# Mutating a minibinder against an SCP-2 family protein

The target was an SCP-2 sterol transfer family protein from Micromonospora.

Target sequence: MSASIEEFLGELADCPYLQRLARVDGTIRLDLTEDGQIHHWHITITSGTITVSRENRPADCILHGDKALLDAAARGERNLTTAWLTRNLVLEGRVELFRLLERLFPGPPAARNPRDLVPPPSGGQQ

Starting binder sequence: DPDTEKQIIEFVKEYSGFLSPEEFEKVMSLIRKLEKGELTPEELLYLEEFISRIFDEALDHYFGEEYEELEQ

Predicted complex (target, then binder):
Amino acid sequence: MSASIEEFLGELADCPYLQRLARVDGTIRLDLTEDGQIHHWHITITSGTITVSRENRPADCILHGDKALLDAAARGERNLTTAWLTRNLVLEGRVELFRLLERLFPGPPAARNPRDLVPPPSGGQQ
Amino acid sequence: DPDTEKQIIEFVKEYSGFLSPEEFEKVMSLIRKLEKGELTPEELLYLEEFISRIFDEALDHYFGEEYEELEQ
Repeated sequence: MSASIEEFLGELADCPYLQRLARVDGTIRLDLTEDGQIHHWHITITSGTITVSRENRPADCILHGDKALLDAAARGERNLTTAWLTRNLVLEGRVELFRLLERLFPGPPAARNPRDLVPPPSGGQQ
Repeated sequence: DPDTEKQIIEFVKEYSGFLSPEEFEKVMSLIRKLEKGELTPEELLYLEEFISRIFDEALDHYFGEEYEELEQ
């Protein structure tokens, strides 16, 4: 579990090979706002290998949002799909690449399972 | 944001072939409520789960079994 998006991306880039990305070629740019400034991370995925730079270059998918949101996602505290649906995150381009990236983040705790949100049945009489 | 709604709708239309007509109409109804800010928390969770299923279908289509065959 990572404390920040920088740490999370660094850990991904340190992996020599990610089998889940073996069939993936594509680029993602993160444009993350913090303290009124936009920070860029450019992520290149080539057949199981991830490289990350701080370049502001075109990408197949561009994600715009608050850095605090992405930091929280790296800690497993926010759901990025919900953030997109509620317009706290804006996507451009190949939306399917966003899902690939999202699946690499730690998932929310099991407490988000719909069964955990339903009260236990009352009146379980013999 | 009109561009986000259009993006969501286009994505759903492209990758929702596995949904029944009733499920598709339900998803489209929820997207319209989302646009108006009228979703309850339960409806938002339900929509998120649908969208996640559609995302997974899109990944299988784009990167799934056909892509595995090319690796051999």

All structures and binding outcomes were computed, and none came from measurement.

1. The first candidate, I8R+F55Y, was predicted to bind far more weakly than the starting design, which remained the incumbent. Binder Ile8, in helix 1, had rested against target Trp84 and Leu85, and binder Phe55, in helix 3, against target Trp84, Val95, Phe98 and Arg99. The candidate could not be placed reliably. Added charge and polarity probably suited this largely nonpolar surface poorly, but neither mutation was tested alone.

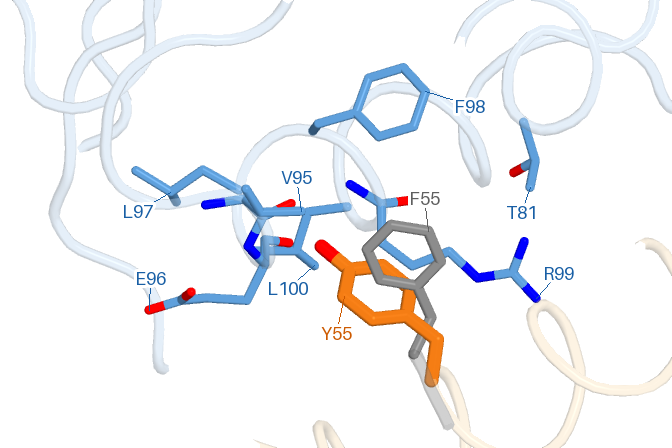
F55Y overlaid on the incumbent's pose, with the old side chain gray, the new one orange, and target residues including Val95, Phe98 and Arg99 blue. Only one of the repeated predictions is pictured each time, with dashes for its possible hydrogen bonds; some don't hold up in repeat predictions, and the text doesn't count them.

2. With F55W, the modelled interaction got weaker. Tryptophan kept the phenylalanine's partners and added target Thr81, so lost contacts were not the explanation. The larger ring may have fitted less comfortably.

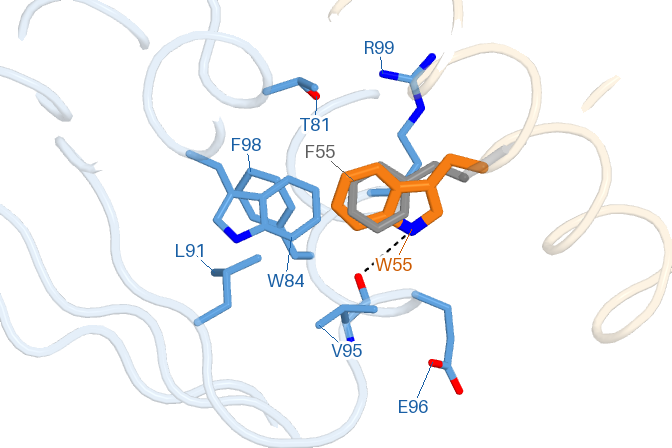
F55W among target Thr81, Trp84, Val95, Phe98 and Arg99.

3. L34I left predicted binding about the same and was not kept. This helix 2 residue still met target Leu85 and now reached Arg87, while binder Leu59 lost contact with target Glu96. Either aliphatic side chain seemed adequate.

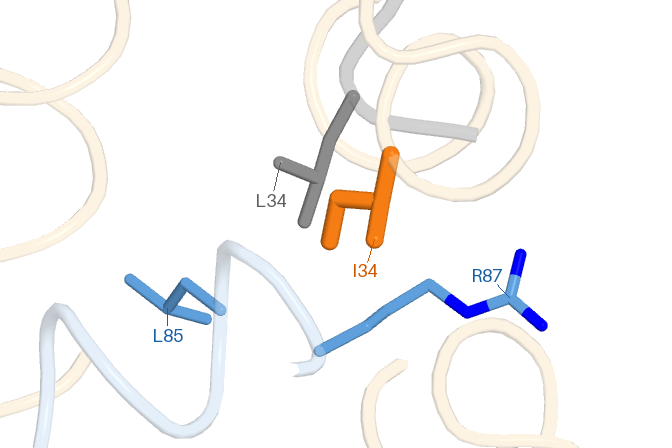
L34I beside target Leu85 and Arg87.

4. E5W made no appreciable difference to predicted binding, and the incumbent stood. The helix 1 glutamate had only grazed target Arg87, whereas tryptophan lay against it, an added contact without evident benefit.

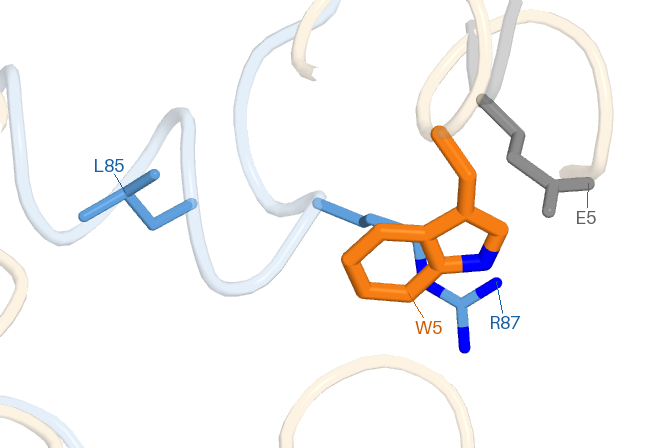
E5W near target Leu85 and Arg87.

5. The E48T candidate was predicted to bind more tightly and became the incumbent. In helix 3, binder Glu48 had hydrogen-bonded to target Asn79 and touched Thr81 and Leu85. Threonine kept only the Thr81 contact and formed a hydrogen bond to target Thr82. A short, neutral hydroxyl side chain may have matched these threonines better than a flexible carboxylate, which is costly to shield from water.

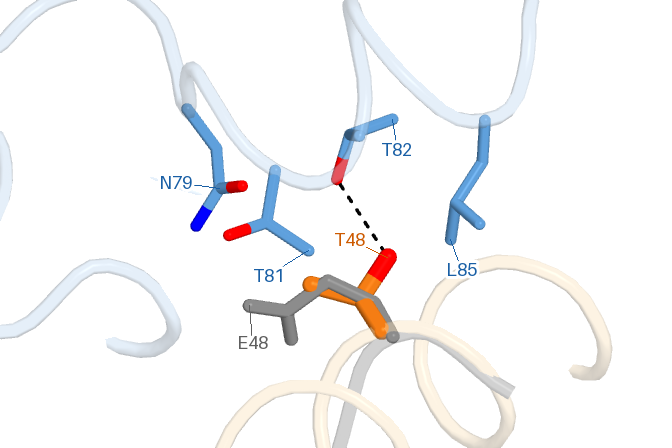
E48T with target Asn79, Thr81, Thr82 and Leu85.

6. D1S left the modelled interaction essentially unchanged and was set aside. The binder's terminal aspartate had no lasting partner, and serine merely brushed target Arg87. A new contact between binder Leu44 and target Leu85 brought no apparent advantage.

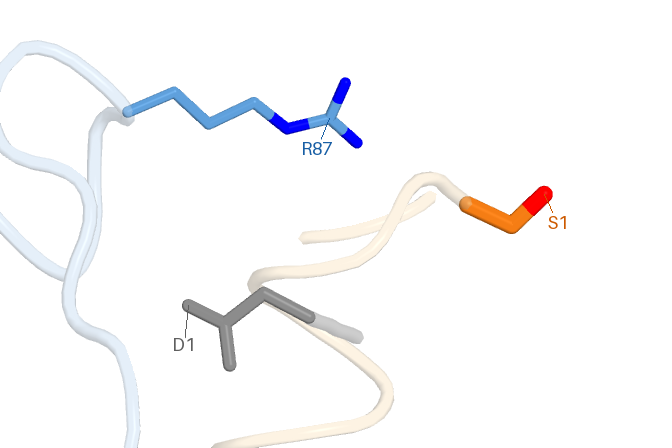
D1S near target Arg87, with the old binder overlaid on the new pose.

7. I8L+F55V weakened the modelled interaction. Binder Leu8 preserved the contacts with target Trp84 and Leu85, but Val55 reached only target Arg99. The binder shifted, separating its Thr4, Gln7 and Phe11 from packing partners on the target and bringing its Glu14 near the like-charged target Glu96. Valine was plausibly too short, although its effect was not isolated.

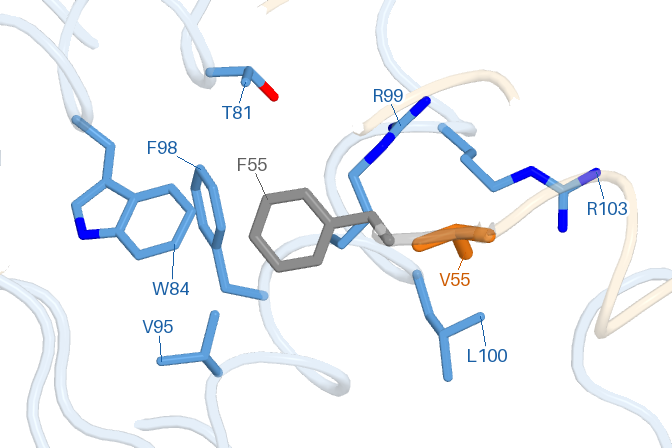
F55V with target Trp84, Val95, Phe98 and Arg99.

8. Predicted binding held level with D1L, which was not retained. Neither side chain engaged the target consistently from this terminal loop, although neighboring binder Pro2 gained a contact with target Val90.

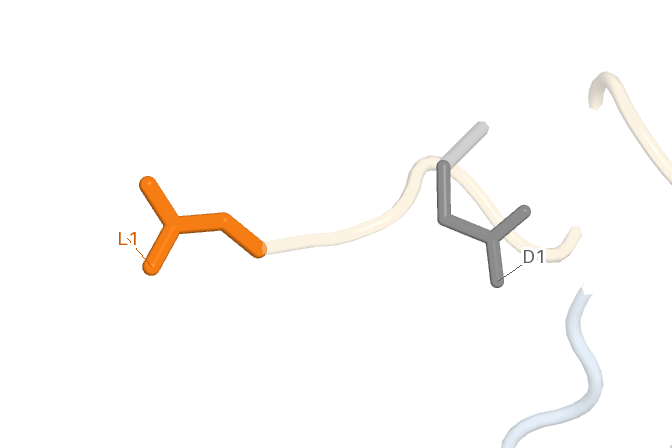
D1L with the old binder overlaid on the new pose and no target residue close enough to draw.

9. I8L+F11S was predicted to bind much more weakly. Binder Leu8 again met target Trp84 and Leu85, but Ser11 scarcely reached target Val95, which Phe11 had covered from helix 1. The pose moved, and binder Gln7 and Ile51 lost their packing against target Trp84. Removing the nonpolar ring was a likely cause, though a contribution from I8L could not be excluded.

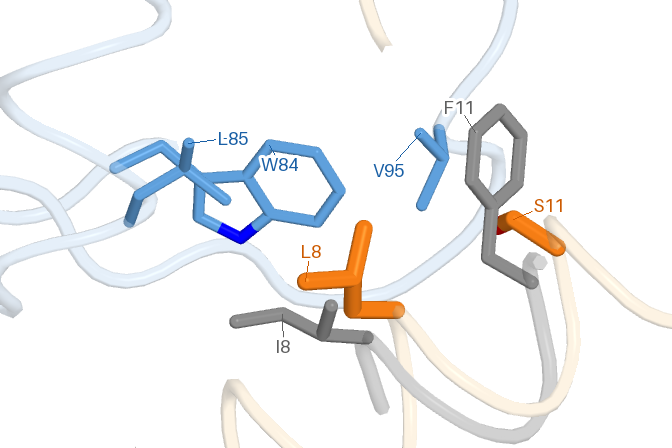
I8L+F11S beside target Trp84, Leu85 and Val95.

10. T4W+L45Y roughly matched the incumbent in predicted binding and did not replace it. Binder Thr4 had touched target Trp84 and Arg87; tryptophan hydrogen-bonded to the Trp84 backbone and leaned on Leu85 and Arg87. In helix 3, binder Tyr45 reached target Pro114, where leucine had no steady partner. These extra contacts did not explain the level outcome.

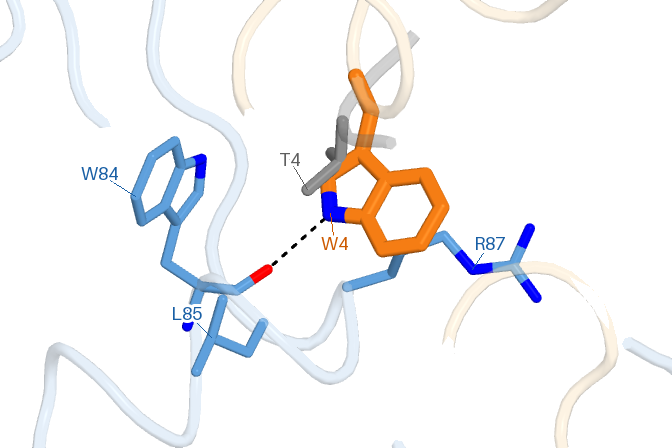
T4W with target Trp84, Leu85 and Arg87.

11. With A58K, the modelled interaction weakened. Like alanine, this helix 3 lysine only skimmed target Glu96, forming no salt bridge. Binder Ile51 and Tyr62 lost contact with target Trp84 and Glu96, respectively, while binder Thr48 and Phe63 gained packing against target Thr82 and Arg23. The longer side chain may have disturbed its neighbors.

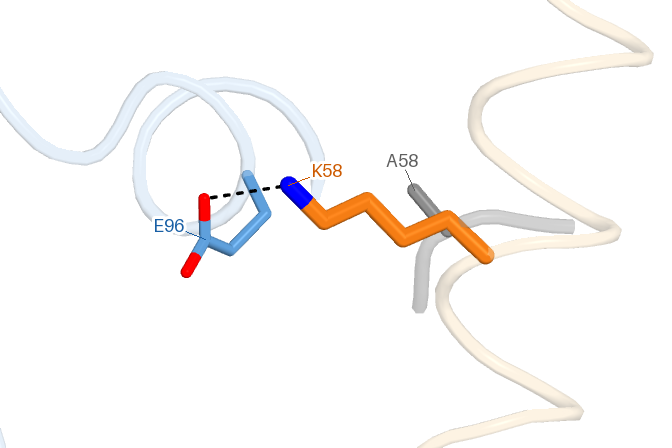
A58K near target Glu96.

12. F55M strengthened the modelled interaction and joined E48T in the incumbent. Methionine retained target Val95, Phe98 and Arg99 and exchanged Trp84 for Thr81. As the pose shifted, binder Thr48 settled against target Thr82, while binder Gln7 and Ile51 parted from target Val95 and Trp84, respectively. A flexible nonpolar chain probably conformed to this site better than a rigid ring, while reaching farther than valine.

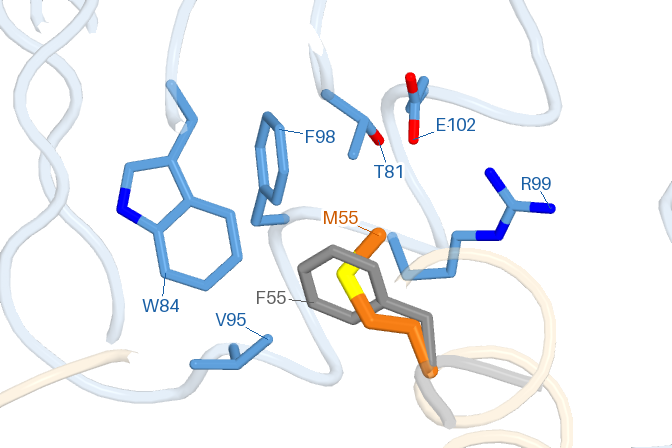
F55M among target Thr81, Trp84, Val95, Phe98 and Arg99, with the old binder overlaid on the new pose.

13. The Y15T+Y46R candidate was predicted to bind more weakly. Neither position, in helices 1 and 3, touched the target consistently before or after, so direct contacts offered no explanation. The pose shifted, perhaps because one or both tyrosines had supported the binder's own fold.

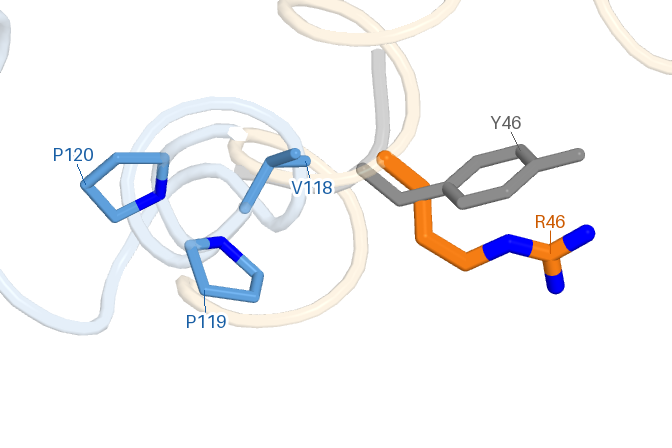
Y46R with target Val118, Pro119 and Pro120.

14. D1S+F63M was predicted to bind more tightly, and both mutations entered the incumbent. Binder position 1 still only grazed target Arg87. Late in helix 3, Phe63 had contacted target Val24, Glu96 and Leu97; in the shifted pose, Met63 lay against target Arg23 and Val24, with a backbone hydrogen bond to Arg23. Binder Tyr62 lost target Glu96. Because D1S alone had been neutral in an earlier incumbent, F63M was the likelier contributor, perhaps by fitting this target loop more closely.

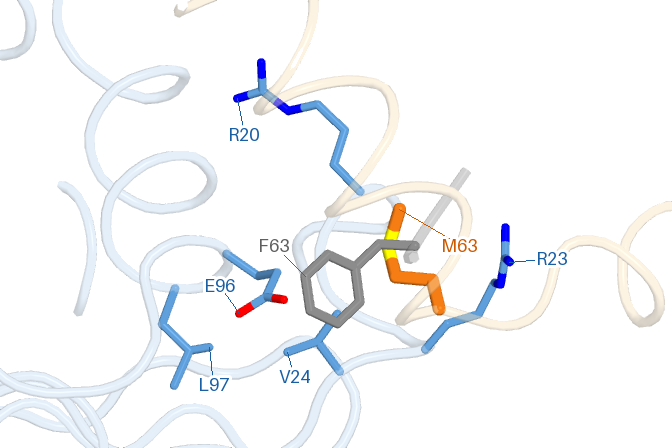
F63M with target Arg20, Arg23, Val24, Glu96 and Leu97.

15. G17D had little effect on predicted binding and was dropped. This helix 1 position stayed off the interface with either residue, although binder Tyr62 regained its contact with target Glu96.

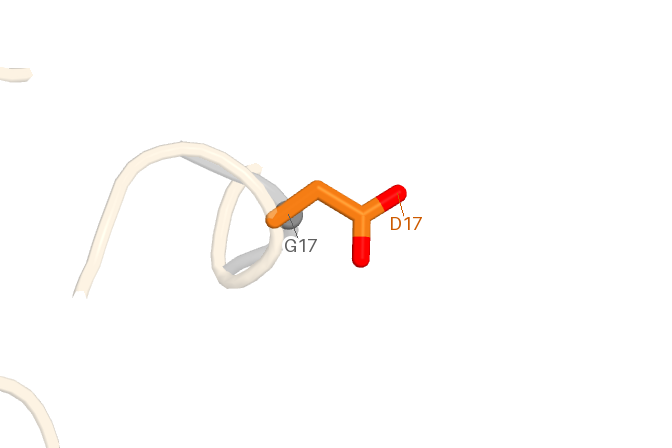
G17D with the old binder overlaid on the new pose and no target residue within drawing range.

16. The modelled interaction got weaker with Y62H. Binder Tyr62, in helix 3, had rested against target Arg94, which histidine hardly reached. Binder Gln7 and Met55 also lost packing against target Leu91 and Val95, respectively, suggesting that the larger ring had helped seat the wider interface.

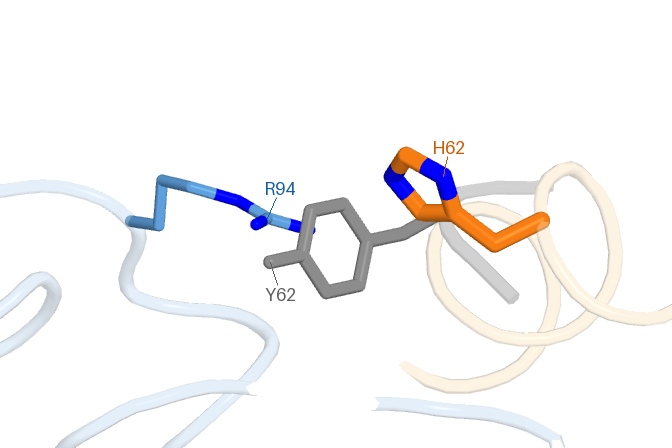
Y62H beside target Arg94, with the old binder overlaid on the new pose.

17. L59A was predicted to bind about as tightly as the incumbent and was not adopted. The helix 3 leucine had touched target Glu96 and Leu100, whereas alanine met Arg99 and Leu100. Binder Leu34 lost target Leu85, but binder Met55 gained target Trp84, and binder Tyr62 reached target Glu96 and hydrogen-bonded to the Asp25 backbone. These adjustments may have compensated for the smaller side chain.

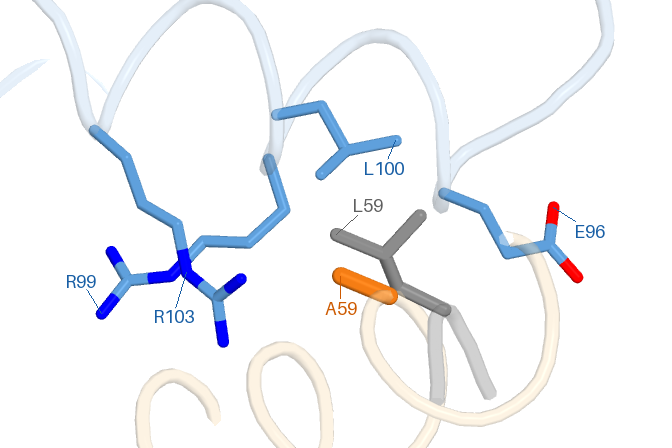
L59A among target Glu96, Arg99, Leu100 and Arg103.

The best design overall was candidate 14, carrying D1S+E48T+F55M+F63M. It was predicted to bind far more tightly than the starting design, with a confidently modelled interface.

Final binder sequence: SPDTEKQIIEFVKEYSGFLSPEEFEKVMSLIRKLEKGELTPEELLYLTEFISRIMDEALDHYMGEEYEELEQ

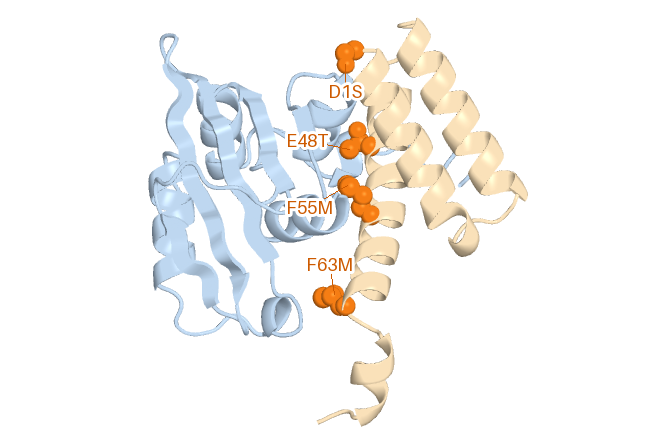
The final complex, with the target pale blue, the binder pale orange and side chains that differ from the start as orange spheres.

The predictions favored nonpolar coverage of target Trp84, Leu85, Val95 and Phe98, mainly from helices 1 and 3. On the binder, this meant an aliphatic residue at position 8, phenylalanine at 11 and flexible methionine at 55. They also favored threonine at 48 to hydrogen-bond with target Thr82, tyrosine at 62 against target Arg94, and probably methionine at 63 against target Arg23 and Val24. Binder Gln7 hydrogen-bonded to target Trp84 and Leu91, and binder Asp56 formed salt bridges with target Arg99 and Arg103, although neither position was varied.

Binder positions 1, 4, 5, 17, 34, 45 and 59 tolerated the substitutions tried. The predictions argued against tryptophan at 55, lysine at 58 and histidine at 62. On the less certain evidence of paired mutations, they also disfavored arginine at 8, serine at 11, tyrosine or valine at 55, and replacing Tyr15 and Tyr46 together.